Biochemist: The target is a DUF1367 family protein from Pseudomonadota.

Target sequence: MQFDLVKHPGGVFALADDIDLPRINRFKTGLTYTAEIKLSRHPIFHQKMFVFFKFCFSYWAAERLGLDCMDEKSQFDRFRKDLTILAGFYEQTMRLDGTIRTEAKSLSFASMEQEEFESCYSAMINAAIKHVFANTKDQSILNRLQAFF

Starting binder: SKGEEIRNFLKNFLSDEEFLEEAFTPEQIKIGKEVAKKLDSYSDETLEKVLDAIFSVDFEELEKILKQ

Folding the sequences together gives this model.
Amino acid sequence: MQFDLVKHPGGVFALADDIDLPRINRFKTGLTYTAEIKLSRHPIFHQKMFVFFKFCFSYWAAERLGLDCMDEKSQFDRFRKDLTILAGFYEQTMRLDGTIRTEAKSLSFASMEQEEFESCYSAMINAAIKHVFANTKDQSILNRLQAFF
Amino acid sequence: SKGEEIRNFLKNFLSDEEFLEEAFTPEQIKIGKEVAKKLDSYSDETLEKVLDAIFSVDFEELEKILKQ
Repeated sequence: MQFDLVKHPGGVFALADDIDLPRINRFKTGLTYTAEIKLSRHPIFHQKMFVFFKFCFSYWAAERLGLDCMDEKSQFDRFRKDLTILAGFYEQTMRLDGTIRTEAKSLSFASMEQEEFESCYSAMINAAIKHVFANTKDQSILNRLQAFF
Repeated sequence: SKGEEIRNFLKNFLSDEEFLEEAFTPEQIKIGKEVAKKLDSYSDETLEKVLDAIFSVDFEELEKILKQ
């Protein structure tokens, strides 16, 4: 079982993505566990995706009424998950009333091979062009998105 | 203007240390803070170079820009 972790001050390792919370909450608080922690093969891929999501979020948020009254970190996390779903990376479960719940997949960008990362990136860019940039034909925006990779 | 849009994005992005800690090292954040202090003095051309370096996660290029 594998999780992406971020080291915080004080020697604490935390989940890189809260999508993984259900998977880790199975472990019992107060018990000692042995883990092997490795530097991700491509930590730069995680960092590139973070910059990409933040760029898209800043553009999306610039014209939205009422956002300055909201918790920015929570809004960014929701935006990132929604874009991930729109890019096609989701899981579905059925609620008790028969309706479908769609959740963003947890993606381990730093552990991806180059081709896998490029495929994921392309899907994310296409979703951003369609849903954030309103199918823009502004070449400056398109060039900048492609320059992420 | 395009230059002011870039400057505003960079100011917001580079100034939020707590937010950046989710993805970046303390050394990278320190470099970003130094760049943020100079953003008002940078030309549009330099702002484009800073933005491109951030998109590439190229903190060596950011340090080079700081020393110019």

Structural biologist: All structures and binding outcomes here are computed from models of the complex, not measured.

Biochemist: The first variant has arginine in place of the binder's Phe13, isoleucine in place of Leu20 and glutamate in place of Asp52. On the target, Phe13 packs against Phe50, Val51 and Lys54, Leu20 grazes Phe50, and Asp52 pairs with Arg144. What happens?

Structural biologist: Predicted binding is far weaker, with no reliable placement. Arginine's charge may suit that greasy patch poorly, but the edits can't be separated.

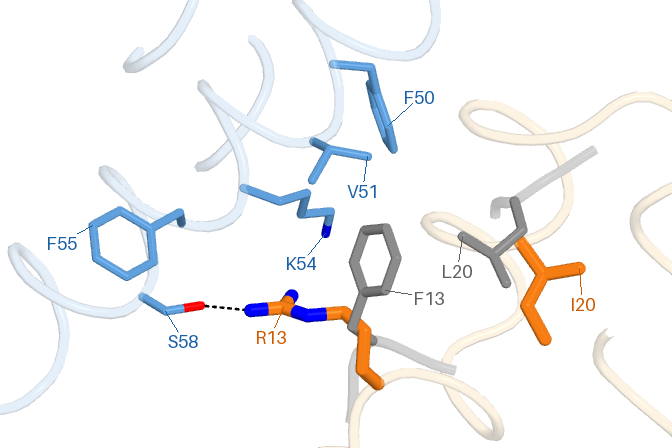
Arginine in place of Phe13 and isoleucine in place of Leu20, near target Phe50, Val51 and Lys54, with old side chains gray, new ones orange and target residues blue. Throughout, dashed lines are the polar contacts of just the one model drawn; the text goes by what most predictions agree on, which may be fewer bonds.

Biochemist: What about threonine in place of Gln28, valine in place of Glu48 and tyrosine in place of Ser56? The originals respectively hydrogen-bond to target Gln47, pair with Arg144, and brush Ile44, Lys48 and Ala147.

Structural biologist: This is much less likely to bind, by the model, and its position is uncertain. Lost polar contacts or crowding by tyrosine could be responsible.

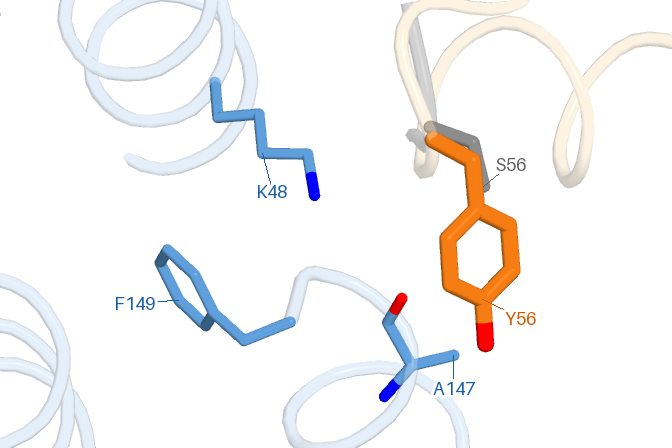
Tyrosine in place of Ser56, overlaid on the earlier pose near target Lys48, Ala147 and Phe149.

Biochemist: Take tyrosine in place of Phe9, arginine in place of Glu22 and glutamate in place of Phe55. Phe9 lies against target Phe55 and Ser58, and Glu22 pairs with target Lys73. The binder's Phe55 contacts target Val51, Phe55, Arg144 and Phe148.

Structural biologist: The combination is computed to be highly unfavorable, leaving no dependable pose. Burying glutamate among hydrophobic residues is one plausible cost.

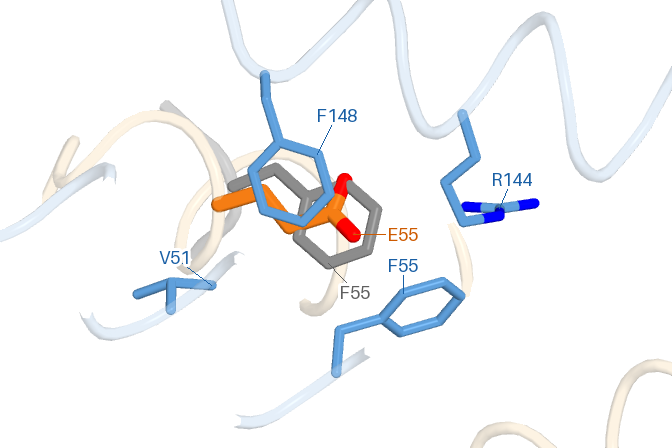
Glutamate in place of binder Phe55, overlaid on the earlier pose near target Val51, Phe55, Arg144 and Phe148.

Biochemist: And lysine in place of Phe19, isoleucine in place of Glu22 and tryptophan in place of Val57? Phe19 meets target Phe50, Lys54, Lys73 and Phe76, Glu22 pairs with Lys73, and loop residue Val57 touches Ile44, Gln47 and Lys48.

Structural biologist: It is predicted to bind far worse, with no clear docking. Among other possibilities, the new lysine may be repelled by the target's lysines.

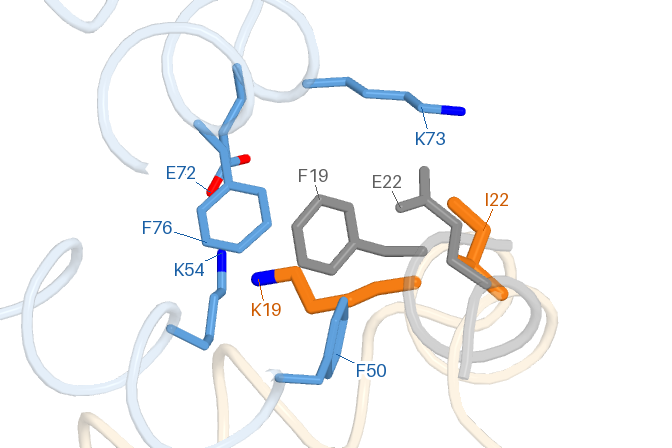
Lysine in place of Phe19 and isoleucine in place of Glu22, overlaid on the earlier pose near target Phe50, Lys54, Lys73 and Phe76.

Biochemist: Consider valine in place of Ala23, serine in place of Phe24 and methionine in place of Ile54. Ala23 and Phe24 both contact target Gln47 and Phe50, while Ile54 rests on Val51.

Structural biologist: Predicted binding is much weaker, and the model can't settle the binder's position. Losing the Phe24 ring may contribute.

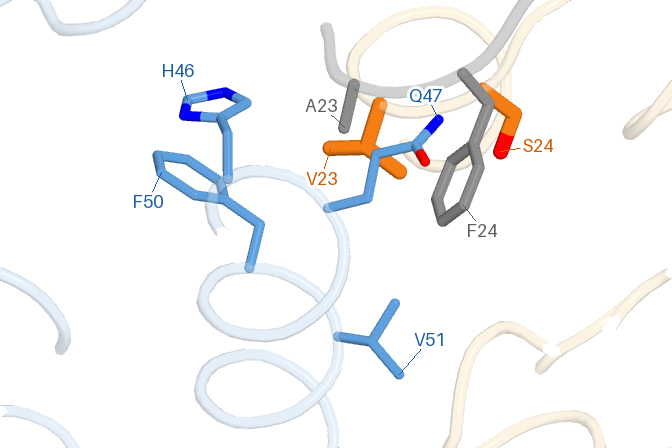
Valine in place of Ala23 and serine in place of Phe24, near target His46, Gln47, Phe50 and Val51.

Biochemist: How about glutamate in place of Lys30, methionine in place of Leu51 and leucine in place of Val57? Lys30 has no lasting partner, Leu51 leans on target Arg144, and Val57 on Ile44, Gln47 and Lys48.

Structural biologist: These are computed to be unfavorable. Without a trustworthy pose, contacts can't explain why, so the template remains the starting binder.

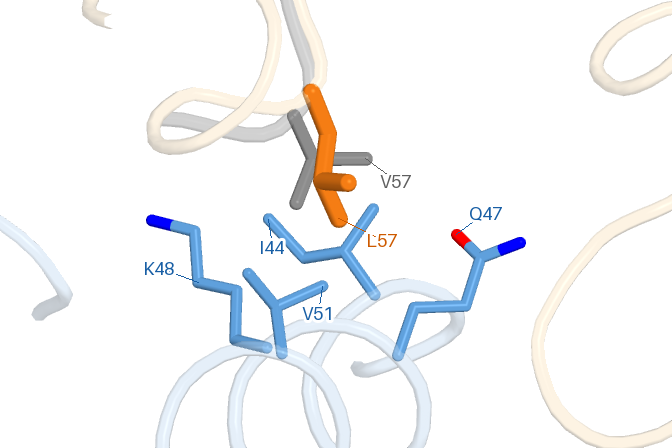
Leucine in place of Val57, near target Ile44, Gln47, Lys48 and Val51.

Biochemist: What does phenylalanine in place of Leu20 do alone? That leucine, in the second helix, only skims target Phe50.

Structural biologist: Predicted binding is essentially unchanged, and the edit isn't kept. The ring packs against target Phe50 and binder Asp16 pairs with target Lys54, but binder Glu48 loses target Arg144. Those changes may cancel.

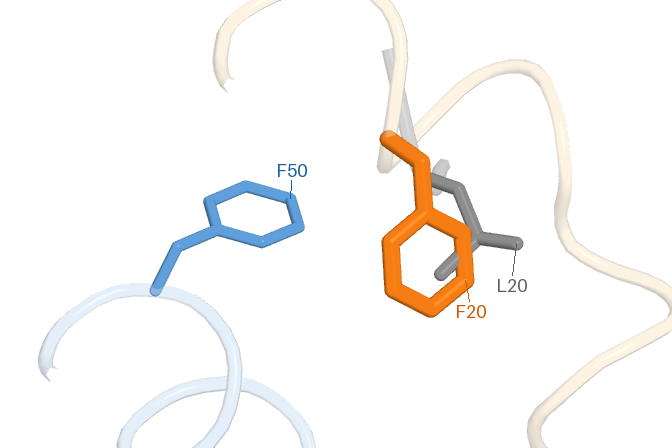
Phenylalanine in place of Leu20 beside target Phe50, with the old binder overlaid on the new pose.

Biochemist: And tryptophan in place of Phe19, which sits in that helix against target Phe50, Lys54, Lys73 and Phe76?

Structural biologist: It is predicted to bind better and becomes the template. Tryptophan trades target Phe50 for Glu72, keeping the other partners. Binder Glu22 switches its salt bridge from target Lys73 to Arg80 and packs on Phe50. The broader ring probably covers the lysines' hydrocarbon stems and Phe76 more fully.

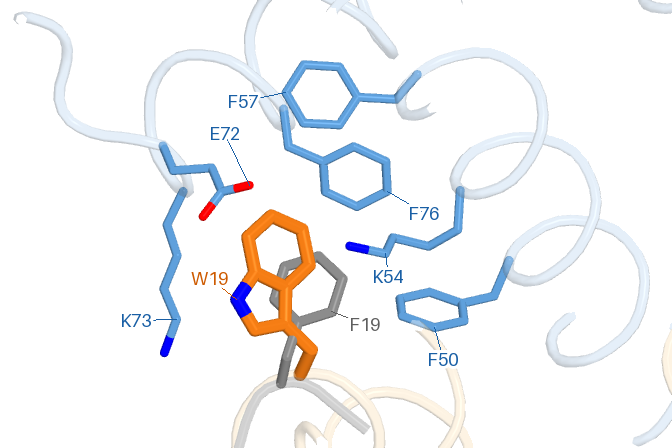
Tryptophan in place of Phe19, near target Phe50, Lys54, Phe57, Glu72, Lys73 and Phe76.

Biochemist: What about histidine in place of binder Phe55, in the fourth helix? In this template it contacts target Val51, Phe55 and Arg144.

Structural biologist: The variant is far less likely to bind, by the model. Histidine touches target Arg144 and Phe148 but loses Val51 and Phe55. A smaller, polar ring seems a poor match for that hydrophobic surface.

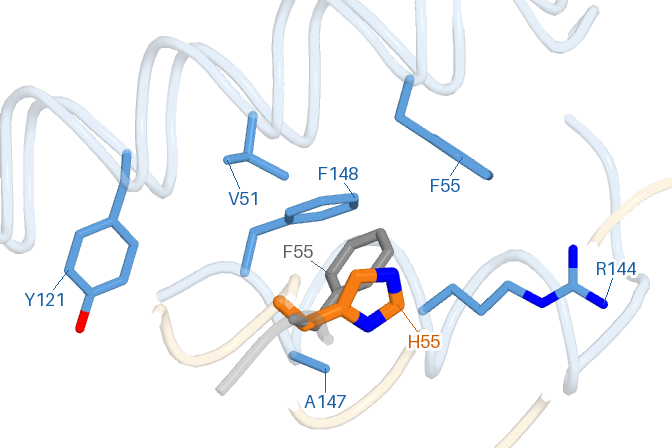
Histidine in place of binder Phe55, near target Val51, Phe55, Arg144 and Phe148.

Biochemist: Take glycine in place of Glu18, glutamine in place of Glu22 and methionine in place of Ile54. Glu18 has no steady partner, Glu22 engages target Phe50 and Arg80, and Ile54 touches Val51.

Structural biologist: Predicted binding is weaker. Glutamine keeps target Phe50 but loses the salt bridge, and methionine hardly reaches Val51. Glycine, still without a partner, may also loosen the helix.

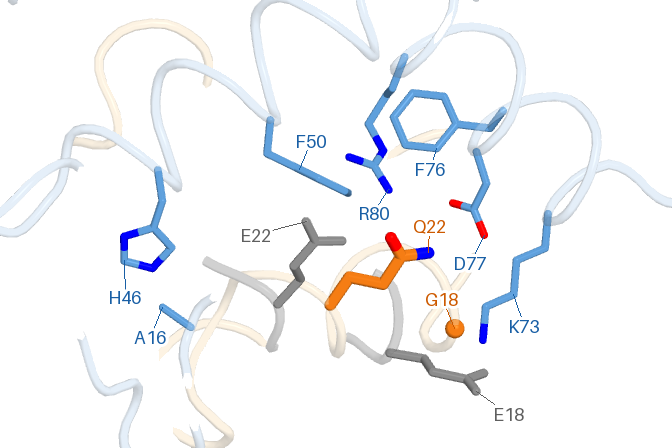
Glutamine in place of Glu22 and glycine in place of Glu18, near target His46, Phe50 and Arg80.

Biochemist: And just histidine in place of Glu22, the partner of target Phe50 and Arg80?

Structural biologist: That is computed to be unfavorable. A backbone-mediated hydrogen bond to target His46 replaces both contacts, and binder Ala23 and Phe24 lose some packing. Glutamate's negative charge probably matters here.

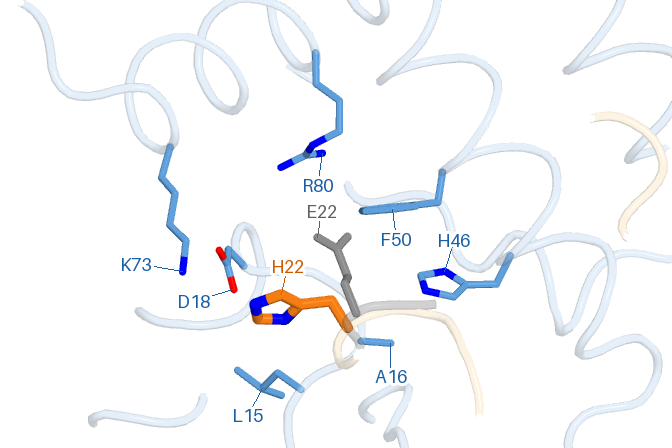
Histidine in place of Glu22, near target His46, Phe50, Lys73 and Arg80.

Biochemist: Suppose we have leucine in place of Phe13, tyrosine in place of Leu20 and leucine in place of Glu22. All three originals touch target Phe50, Leu20 only lightly. Phe13 also reaches Val51 and Lys54, and Glu22 reaches Arg80.

Structural biologist: It is predicted to bind much worse. Leu13 misses target Val51, the other new residues find no stable partner, and binder Trp19 slips off target Lys54 and Glu72. The losses probably add up.

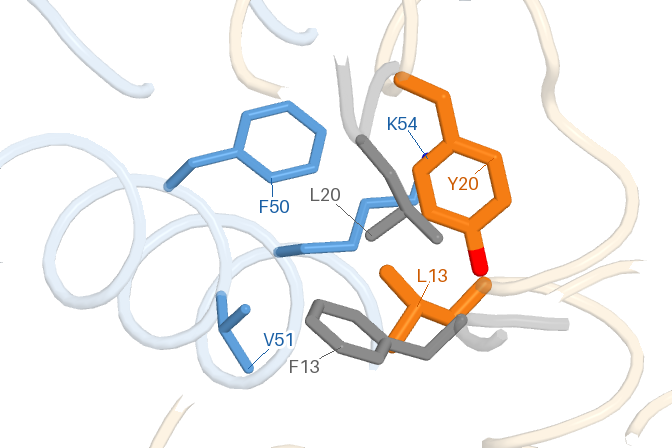
Leucine in place of Phe13 and tyrosine in place of Leu20, near target Phe50, Val51 and Lys54.

Biochemist: What of valine in place of Phe24, the loop residue lying against target Gln47, Phe50 and Val51?

Structural biologist: Predicted binding is far weaker, and no convincing pose emerges. Valine is hydrophobic too, so the ring's size and shape likely matter. That also fits the earlier variant with serine here.

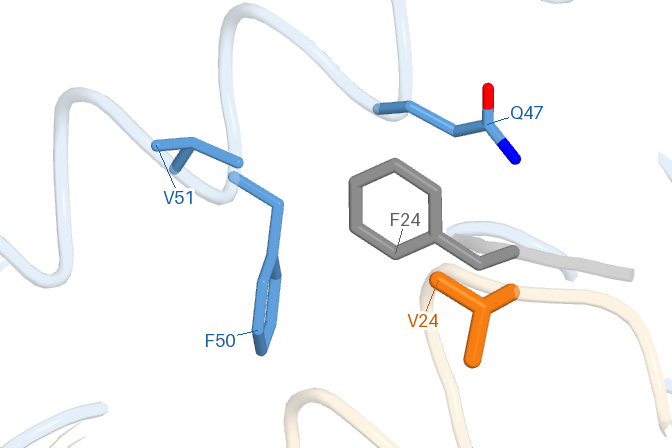
Valine in place of Phe24, near target Gln47, Phe50 and Val51.

Biochemist: And leucine in place of Phe9, which packs from the first helix onto target Phe55 and Ser58?

Structural biologist: The edit is computed to be strongly unfavorable. Leucine keeps target Phe55 but loses Ser58, while binder Phe13 loses target Phe50. The ring may both cover the target and brace its neighbor.

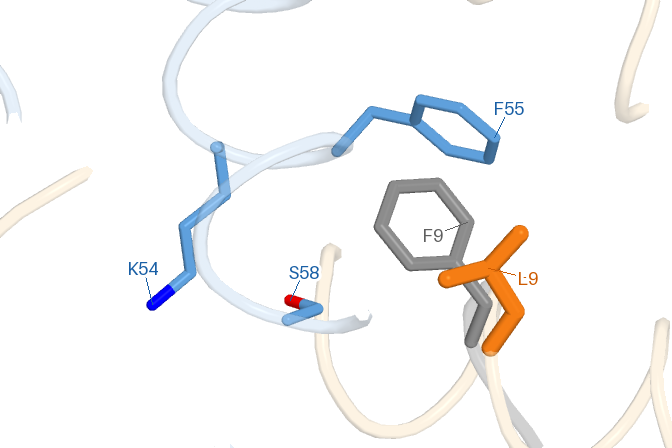
Leucine in place of Phe9, near target Lys54, Phe55 and Ser58.

Biochemist: Consider phenylalanine in place of Trp19, aspartate in place of Glu22 and phenylalanine in place of Ala23. Trp19 contacts target Lys54, Glu72, Lys73 and Phe76, Glu22 contacts Phe50 and Arg80, and Ala23 contacts Gln47 and Phe50.

Structural biologist: By the model, this is much less likely to bind. Phe19 touches only target Phe50 and Lys54, and aspartate, perhaps too short, loses Arg80. Phe23 gains target His46, but its bulk may shift the binder, whose Phe24 and Ile54 both leave target Val51.

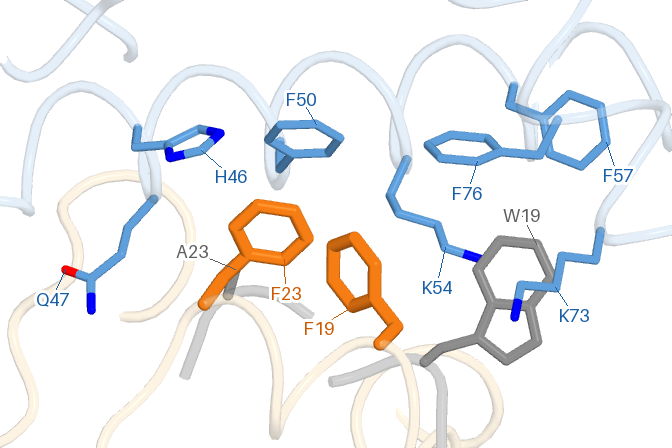
Phenylalanine in place of both Trp19 and Ala23, near target His46, Gln47, Phe50 and Lys54.

Biochemist: What about asparagine in place of Asp16, phenylalanine in place of Leu20 and leucine in place of Val57? Loop residue Asp16 has no steady partner, Leu20 grazes target Phe50, and Val57 meets Ile44, Gln47 and Lys48.

Structural biologist: Predicted binding is stronger, and all three edits are kept. Asn16 hydrogen-bonds to target Glu72, which could repel an aspartate. Phe20 packs against target Phe50 and Lys54, and Leu57 retains valine's partners. Binder Phe13 and Ser15 gain backbone-mediated hydrogen bonds to target Lys54. No edit can take sole credit: Phe20 alone made little difference earlier, and Leu57 appeared in an unfavorable combination.

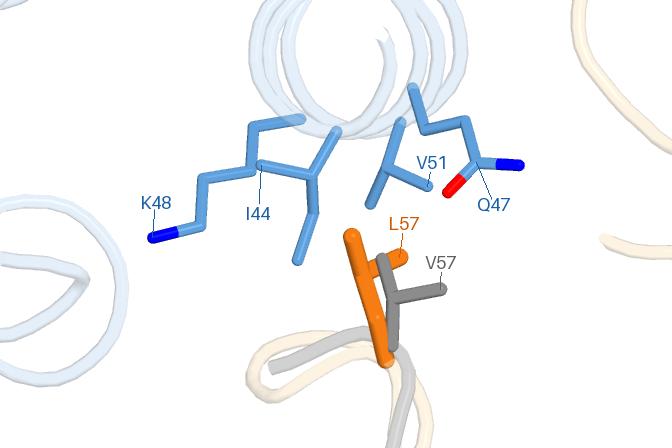
Leucine in place of Val57, near target Ile44, Gln47, Lys48 and Val51.

Biochemist: Which design is best overall?

Structural biologist: That one, carrying Asn16, Trp19, Phe20 and Leu57. It is predicted to bind far better than the start, with a confidently modeled interface.

Final binder: SKGEEIRNFLKNFLSNEEWFEEAFTPEQIKIGKEVAKKLDSYSDETLEKVLDAIFSLDFEELEKILKQ

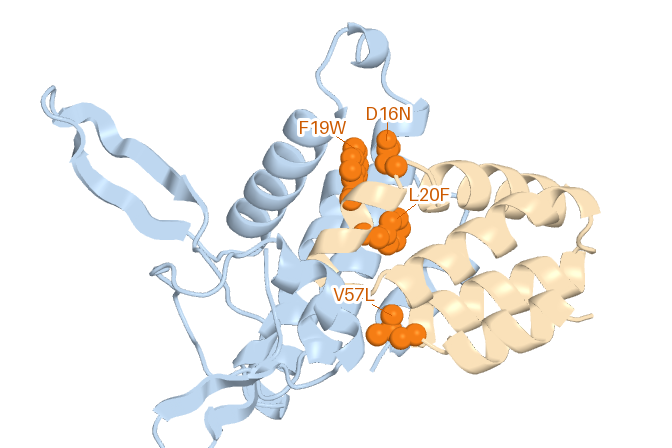
The whole final complex, with the target pale blue, the binder pale orange and side chains that differ from the start as orange spheres.

Biochemist: So what does this target want from a binder?

Structural biologist: The predictions favor aromatic cover over the target's helical surface around Phe50, Val51, Lys54 and Phe55. Single edits support phenylalanine at binder positions 9, 24 and 55, tryptophan at 19, and glutamate at 22, facing target Arg80. Binder Phe13 also sits in that core, though it never changes alone.

With less certainty, they favor neutral asparagine at 16 beside target Glu72, phenylalanine at 20, small alanine at 23 and an aliphatic residue at 57. Binder Leu51 and Asp52 supply packing and opposite charge for target Arg144. Avoid shrinking the core rings, putting polar or charged groups in their place, or giving up the salt bridge at 22.